Designing a minibinder for a RimJ/RimL family acetyltransferase

The target is a protein N-acetyltransferase of the RimJ/RimL family, from Streptomycetaceae. Its site spans an exposed strand, a neighbouring helix and nearby loops.

Target sequence: MTVVIVDGEPVVTGGEPAAPDGIDVLRPTDRDAVARLFAACSAETVRLRFWGGRREFPRDHLDALLAGPPAEHDAVVAHRGGRDQLVGIAGFAAGPDGRPGSGELGVLVVDAWQRQGVGTAMIGLLLARARARGVEQVVANVLPGRHGLLAALGRRLEPVRASFTGDGLTGVYKLAPTV

Starting binder, 74 residues: SLELEEPEILEIGNAFLKETVRKYGSVPVSNFSLEDFEKVLLKFRPEAKKEEIKQVFGFIKALVKEGQLVLQEN

A model of the two together, with the target as the first chain:
């Protein structure tokens, strides 16, 4: 699908890449695949995700995501061209903010697949899993230039508040409980 | 940091959109004026700092692009 002009602003797309083959829960054996995904991301993509330059996916964070359990750390991956050929990863980490049933979100998508709904789809599965565990709120922290990610969360979740600094922004969103 | 509750974000955004339409008519998001937004935001939050104002402005533009902030009709 080609999008040419939206709201008087050009949204330039070439021909669309093929959609990812699937979105699945991160497996303990995916470490090397995540390392390759990270290596395929541009320095700017890494900076926006991790709030600074990184030579590799932060090791302690990846260890936690791989180990779980999902109530503490959960993750999903998007893949194309084979289950171990990752184009994105989304993570949930249970709340250091002290609220019961809360957690923090992060998303990394390789540059060629950005702005094509991959991050949104991964977040959808991750949030469905969080709802099933009884998570009540999520917090998303983004650098300047990622305002659209927070706005997109507001389409899925109930926005509560946002906090703004010169260095970034944080959004707080409620999850609806599962029926 | 500047912390805004969701109803406050919507109120500020709507005030800005209303002023923008009054001054310029319908314009694309890329033509929204940071200077005009600053004046509106400072009426609600006179303590807001320049860098915070820029971030709120960026978020308001993103909300408009996502359809979550729409101009209030007469």
């Amino acid at each position: 699908m080609t999008v040419v002009i939206v709201d008087g602003e050009p949204v330039v797309t070439g021909g669309e890449p093929a959609a990812p083959d699937g979105i699945d829960v991160l497996r303990p054996t995916d470490r090397d695949a995540v390392a390759r995904l990270f290596a395929a991301c541009s320095a700017e993509t890494v900076r926006l995700r991790f709030w600074g330059g990184r030579r590799e996916f932060p090791r302690d964070h990846l260890d936690a995501l791989l180990a779980g359990p999902p109530a503490e750390h959960d993750a999903v991956v998007a893949h194309r061209g084979g289950r171990d050929q990752l184009v994105g990863i989304a993570g949930f980490a249970a709340g250091p903010d002290g609220r019961p049933g809360s957690g923090e979100l992060g998303v990394l998508v390789v540059d060629a697949w950005q702005r094509q709904g991959v991050g949104t789809a991964m977040i959808g599965l991750l949030l469905a899993r969080a709802r099933a565990r009884g998570v009540e709120q999520v917090v998303a922290n983004v650098l300047p230039g990622r305002h659209g990610l927070l706005a997109a969360l507001g389409r899925r979740l109930e926005p509560v508040r946002a906090s703004f600094t010169g260095d970034g922004l944080t959004g707080v969103y409620k999850l609806a409980p599962t029926v | 940091s500047l912390e805004l509750e969701e109803p406050e974000i919507l109120e500020i955004g709507n005030a800005f959109l209303k002023e923008t339409v009054r001054k310029y008519g319908s314009v694309p998001v890329s033509n929204f004026s940071l200077e005009d937004f600053e004046k509106v935001l400072l009426k609600f939050r006179p303590e807001a700092k320049k860098e915070e104002i820029k971030q709120v402005f960026g978020f308001i533009k993103a909300l408009v692009k996502e359809g979550q902030l729409v101009l209030q009709e007469n």

All structures and outcomes here are computed, not measured, so each verdict on binding is a prediction from a modelled interface.

The binder's first strand pairs with the target strand running from Val160 to Phe164, while its third helix lies across Phe164, His147 and Ala151. Residues numbered above 74 are the target's, and the rest are the binder's unless stated. Each design is made from and compared with the reference, the best so far, initially the starting binder.

1. Q: How does Leu2Ile/Gly58Leu/Gln68Leu fare? A: It scores far below the reference. Gln68, in the loop after the third helix, normally hydrogen-bonds to the Ala151 backbone, which a leucine side chain cannot do. No reliable pose emerges, so the cause stays uncertain.

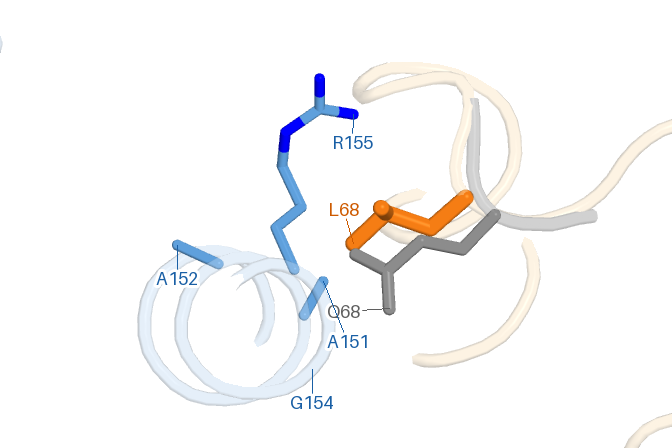
Gln68Leu overlaid on the reference pose near Ala151 and Arg155, with the old side chain gray, the new orange and target residues blue. Only one of the repeated predictions is pictured each time, with dashes for its possible hydrogen bonds; the text counts only contacts that most of the models share.

2. Q: What about Leu2Ile/Gln55Asn/Val56Phe/Gly58Leu? A: This scores above the reference and replaces it. In the third helix, Leu58 rests against His147, which glycine hardly reaches, and Asn55 trades glutamine's hydrogen bonds to His147 for one to the Thr165 backbone. Ile2 adds packing against Phe164, and Phe56 keeps valine's contact there. Fuller nonpolar coverage may help, but no single mutation can take the credit.

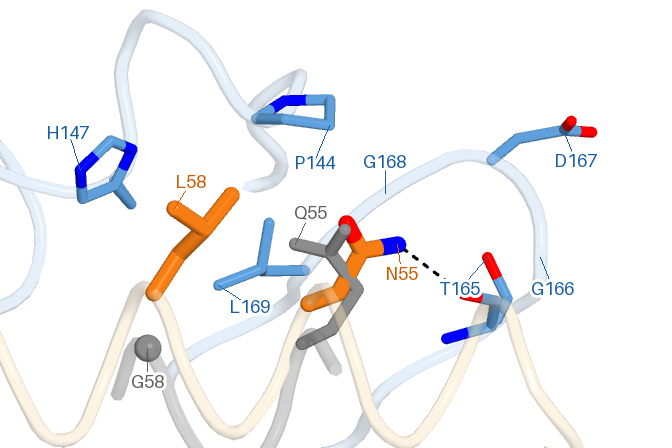
Gln55Asn and Gly58Leu with His147, Thr165 and Leu169.

3. Q: What does Gln68Leu do alone? A: It scores far below the reference. The hydrogen bond to Ala151 disappears and the binder sits differently, with Leu68 against Ala128 and Arg129. Glutamine probably helps position this version of the binder.

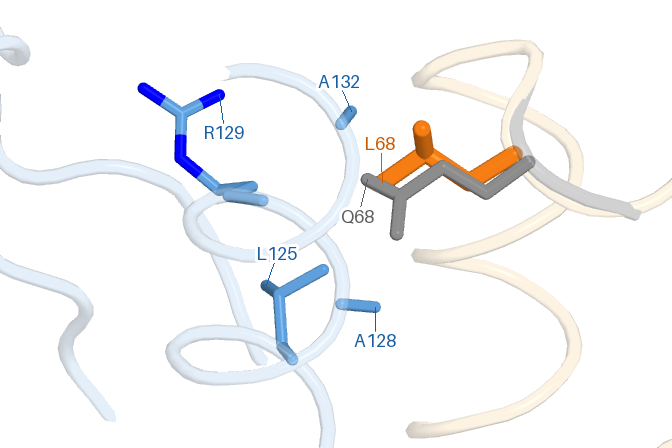
Gln68Leu near Ala128 and Arg129, with the reference overlaid.

4. Q: How does Glu6Tyr/Ser30Asn/Phe56Tyr/Glu66Arg compare? A: The design scores below the reference. Both tyrosines keep their predecessors' contacts, and position 30 lies off the interface. Arg66, on the third helix, gains a salt bridge to target Asp7, but puts a positive charge beside Arg155, glutamate's former partner. That repulsion is a plausible cost.

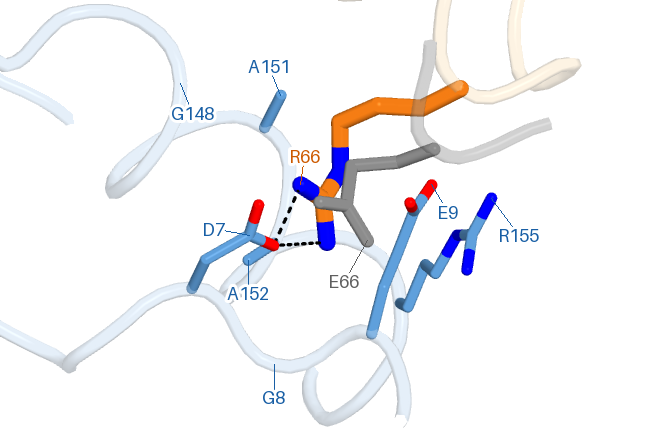
Glu66Arg with target Asp7, Glu9 and Arg155.

5. Q: And Glu3Arg/Glu5Val/Glu6Arg/Glu52Lys? A: It scores far below, with no dependable pose. In the reference, Glu3 forms a salt bridge with Arg161 and Glu5 lies against the same arginine. Removing four negative charges and adding three positive ones probably suits this surface poorly.

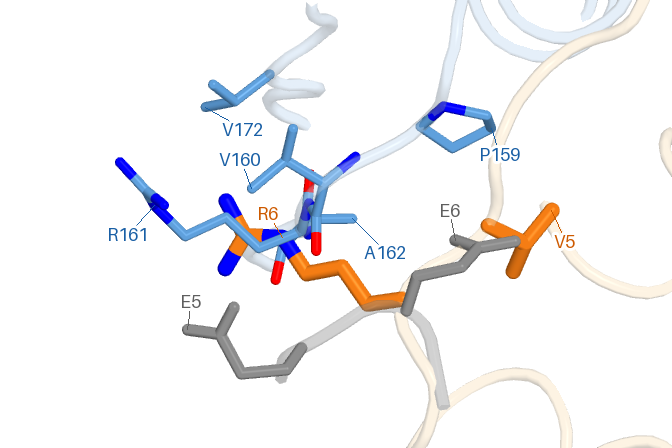
Glu6Arg and Glu5Val overlaid on the reference pose near Pro159, Val160 and Arg161.

6. Q: Where does Leu58Trp/Gln68Arg/Leu71Phe/Glu73Leu land? A: Far below the reference. Trp58 adds contact with Pro144, and Arg68 hydrogen-bonds to the backbones of Leu150 and Ala151, while positions 71 and 73 make no lasting contact. Meanwhile Glu52 leaves Phe164 and Asn55 leaves Leu169. These mixed changes do not clearly explain so large a drop.

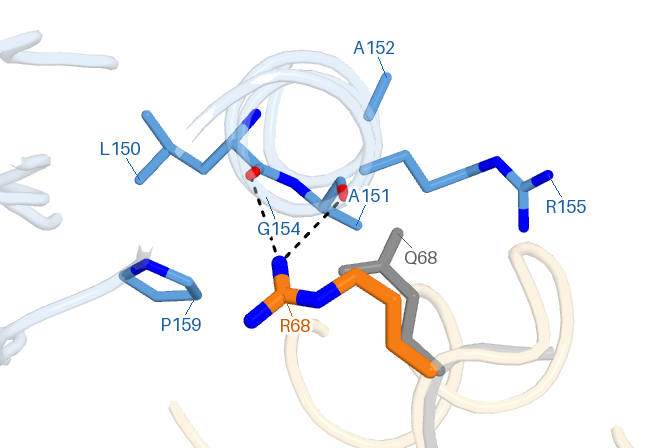
Gln68Arg with Leu150, Ala151 and Arg155.

7. Q: What follows from Pro28Ser/Asn55Gln/Phe56Pro/Gln68Pro? A: The design scores far below the reference and cannot be placed reliably. Proline lacks a backbone NH, so Pro56 may disrupt the third helix where phenylalanine meets Phe164. Pro68 also removes the side chain that bonds to Ala151.

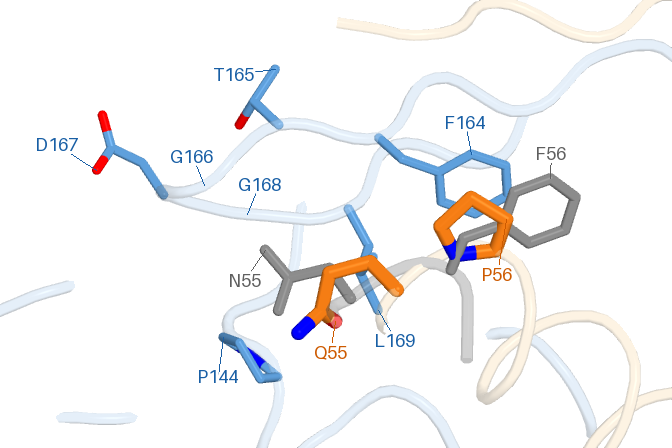
Asn55Gln and Phe56Pro with Phe164, Thr165 and Leu169.

8. Q: How about Glu5Tyr/Glu52Ile/Glu66Met? A: This scores far below the reference, with no trustworthy pose. Neutral methionine cannot keep Glu66's salt bridge to Arg155, which may matter, although the residues facing Arg161 and Phe164 change at the same time.

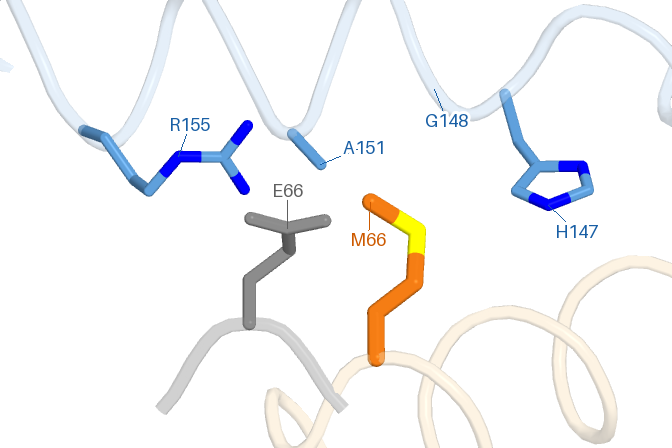
Glu66Met with Ala151 and Arg155.

9. Q: What is the effect of Leu58Lys? A: It scores far below the reference. Leucine covers His147, whereas the lysine variant finds no convincing placement. Since this is the only mutation, a charged, flexible side chain appears a poor substitute for nonpolar packing on that ring.

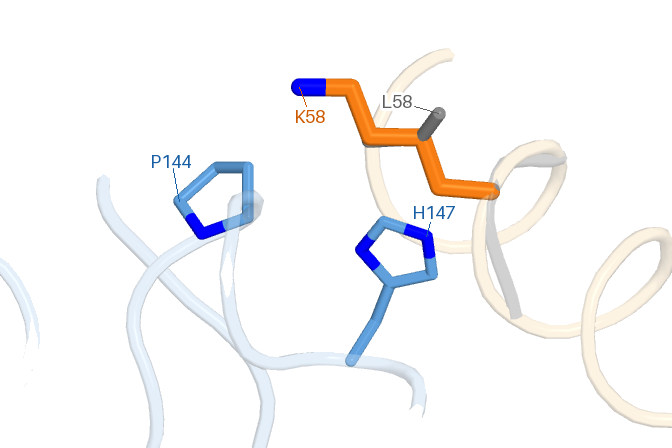
Leu58Lys overlaid on the reference pose near Pro144 and His147.

10. Q: And Phe59Leu by itself? A: The design scores far below the reference. Phe59 reaches from the third helix to Leu150 and Phe164, bridging the target's helix and strand. With leucine the binder relocates, and residue 59 meets Ala121, Gly124 and Leu125. Hydrophobicity alone seems insufficient, and the ring's size and shape probably matter.

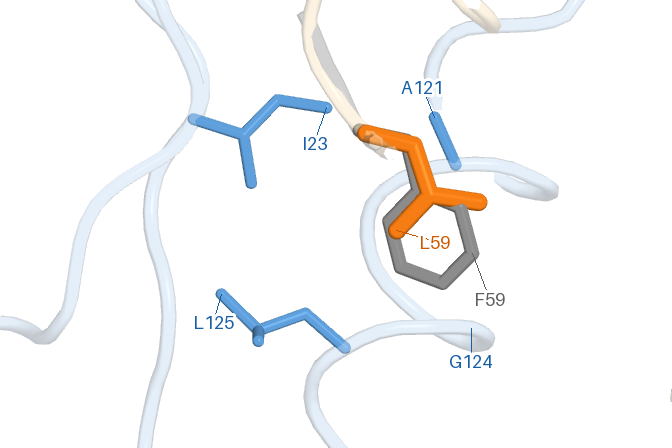
Phe59Leu near Ala121, Gly124 and Leu125, with the reference overlaid.

11. Q: How does Ser1Asn/Val29Asn/Glu52His/Phe59Ile do? A: It scores far below, and its pose is uncertain. Losing the Phe59 ring is a likely contributor, given the previous design, but Ser1 and Glu52, which both touch Thr165, also change.

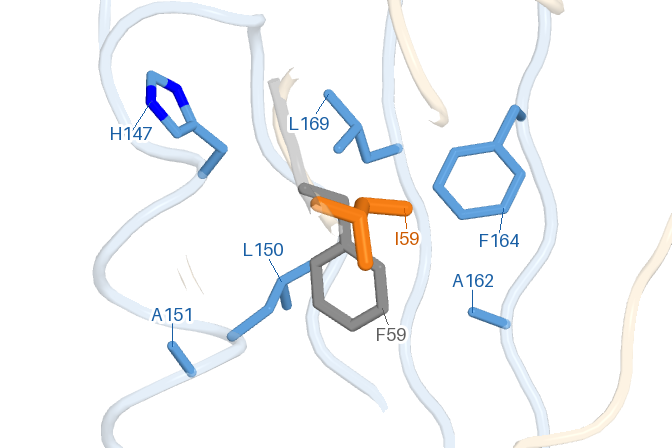
Phe59Ile overlaid on the reference pose near Leu150, Phe164 and Leu169.

12. Q: What happens with Val21Lys? A: It scores above the reference and is carried forward. Neither valine nor lysine at this first-helix position makes steady contact with the target. Phe59 gains a contact with Ala162, but the contacts do not reveal how the mutation helps.

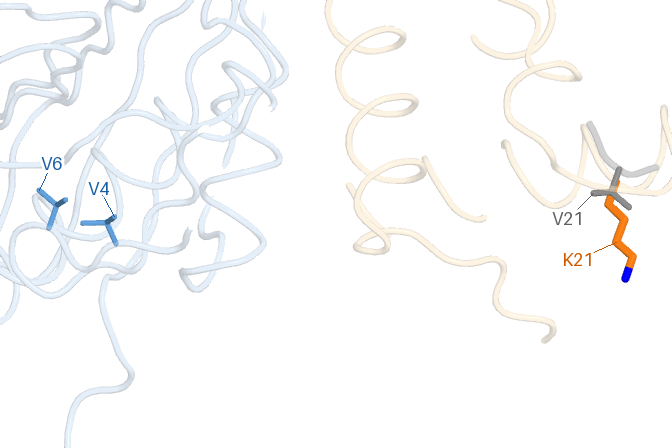
Val21Lys with target Val4 and Val6.

13. Q: Where does Ile2Ala/Leu4Gln/Glu5Thr/Glu6Phe stand? A: It scores far below the reference. Ala2 loses the backbone hydrogen bond to Phe164, Gln4 no longer packs against that residue, and Thr5 only grazes Arg161. Backbone bonds at positions 4 and 6 survive, suggesting that the strand also needs support from its side chains.

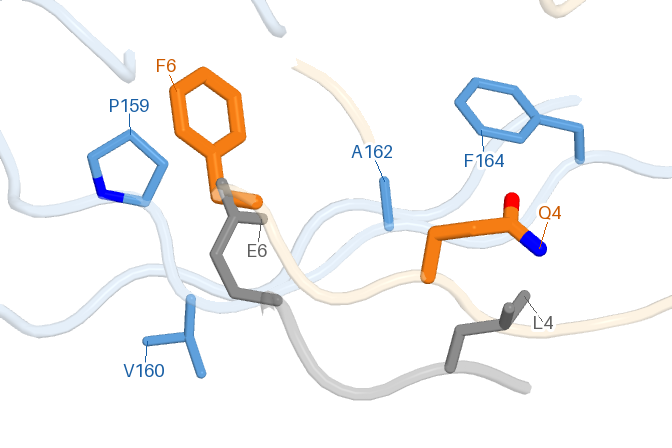
Glu6Phe and Leu4Gln with Pro159, Val160, Ala162 and Phe164.

14. Q: What does Gln68Leu do with Lys21 present? A: It scores far below the reference. Leu68 touches Gly154 and Arg155, but the hydrogen bond to Ala151 goes, the pose shifts and Phe59 leaves Ala162. Leucine's packing apparently fails to make up for the polar anchor in this setting.

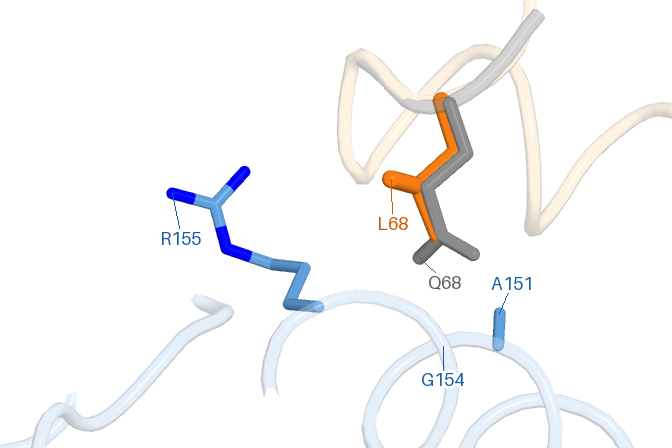
Gln68Leu with Ala151, Gly154 and Arg155.

15. Q: How does Glu6Gln/Leu63Phe/Gln68Leu fare? A: It scores above the reference and takes its place. Gln6 keeps the backbone bond to Val160. Phe63, on the third helix, retains Ala151 and also reaches Pro159, while Leu68 lies across Ala151, Gly154 and Arg155. Ile2 and Leu4 give up their packing against Phe164. The larger ring may complete a nonpolar patch that accommodates Leu68, but neither Leu63Phe nor Glu6Gln is tested alone.

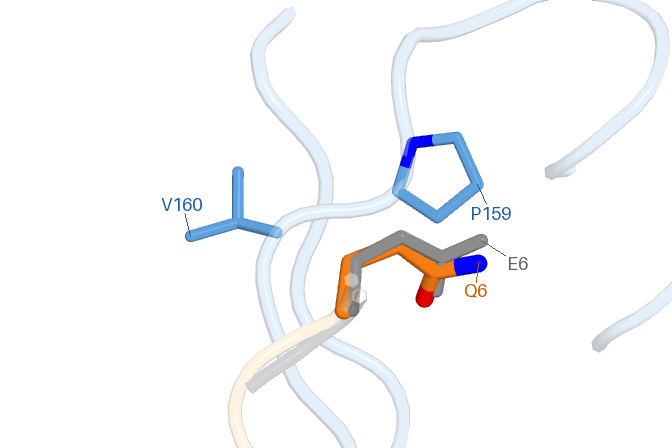
Glu6Gln with Pro159 and Val160.

16. Q: What about Glu3His/Phe59Trp/Leu68Tyr? A: This design scores far below the reference. His3 exchanges the Arg161 salt bridge for a hydrogen bond to Ser163. Trp59 bonds to Tyr173 but leaves Leu150 and Ala162, and Tyr68 moves off the target helix to Glu158 and Pro159. The new bonds seem not to repay the lost charge pairing and packing.

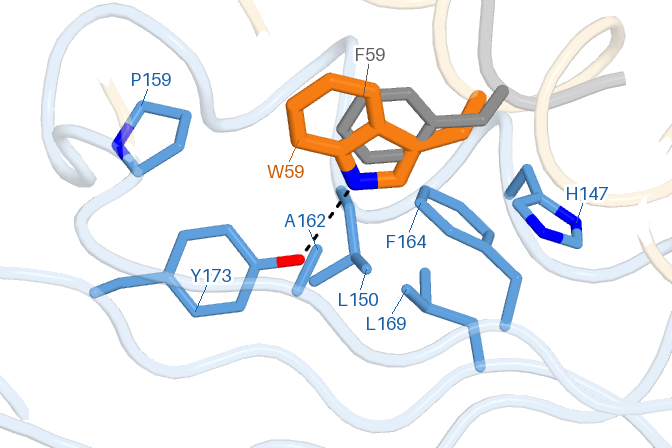
Phe59Trp with Leu150, Phe164 and Tyr173.

17. Q: And Glu5Pro/Gln6Leu/Phe56Arg? A: It scores far below, without a reliable pose. Pro5 may distort the pairing strand beside Arg161, and Arg56 puts a charge where an aromatic ring meets Phe164. Their effects cannot be separated from each other or from that of Leu6.

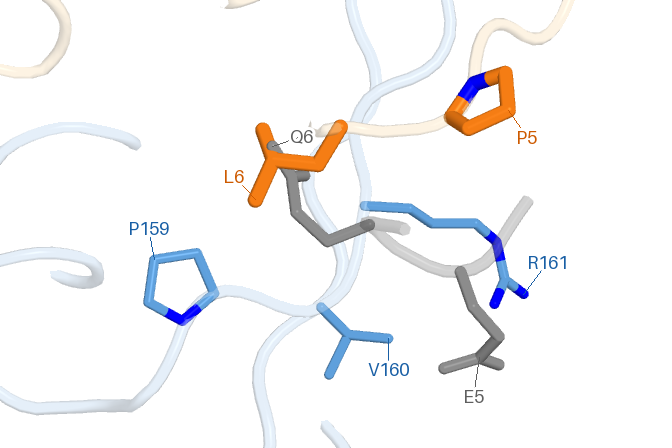
Gln6Leu and Glu5Pro with Pro159, Val160 and Arg161.

18. Q: How does Gln6Pro/Asn55Gln/Phe56Val compare? A: It scores far below the reference. Pro6 still touches Pro159 and Val160 but, having no NH, loses the backbone hydrogen bond. Gln55 bonds to His147 instead of Thr165, and Val56 keeps contact with Phe164. Ser1 and Glu5 lose their contacts too, consistent with a loosened strand, although the helix mutations may contribute.

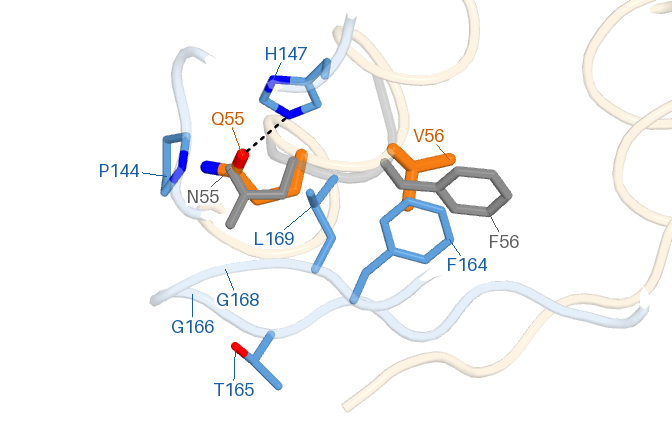
Asn55Gln and Phe56Val with His147, Phe164 and Thr165.

The best overall is design 15, which scores far above the start and has a confidently predicted interface. It carries Leu2Ile/Glu6Gln/Val21Lys/Gln55Asn/Val56Phe/Gly58Leu/Leu63Phe/Gln68Leu.

Final sequence: SIELEQPEILEIGNAFLKETKRKYGSVPVSNFSLEDFEKVLLKFRPEAKKEEIKNFFLFIKAFVKEGLLVLQEN

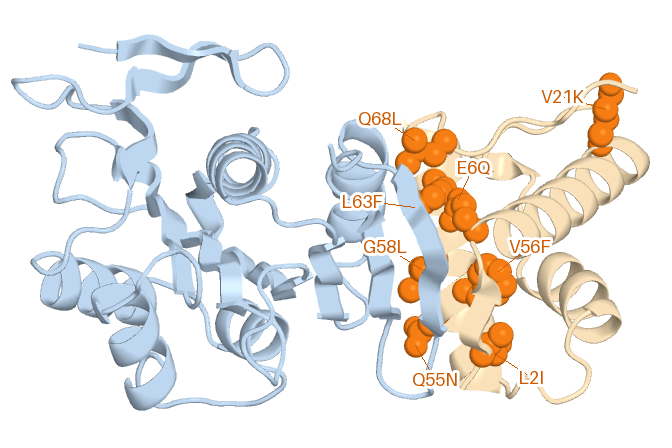
The final complex, with the target pale blue, the binder pale orange and side chains that differ from the start as orange spheres.

What does this target want from a binder? The predictions favor backbone pairing from binder positions 2, 4 and 6 to Phe164, Ala162 and Val160, with nonpolar side chains at 2 and 4. Beside this they favor a hydrophobic helix face, with Phe59 between Leu150 and Phe164 and Leu58 on His147, both supported by single mutations. Evidence from combined mutations adds Phe56 against Phe164, Asn55 bonding to Thr165, and glutamates at 3 and 66 opposite Arg161 and Arg155. Position 68 depends on its setting: glutamine is favored over leucine as a lone choice, yet leucine belongs to the best design alongside Phe63 and Gln6.

The predictions argue against lysine at 58 and against shrinking the side chain at 59. More tentatively, they disfavor tryptophan at 59, positive charges facing the target's arginines, and prolines in the pairing segment or the contact helix.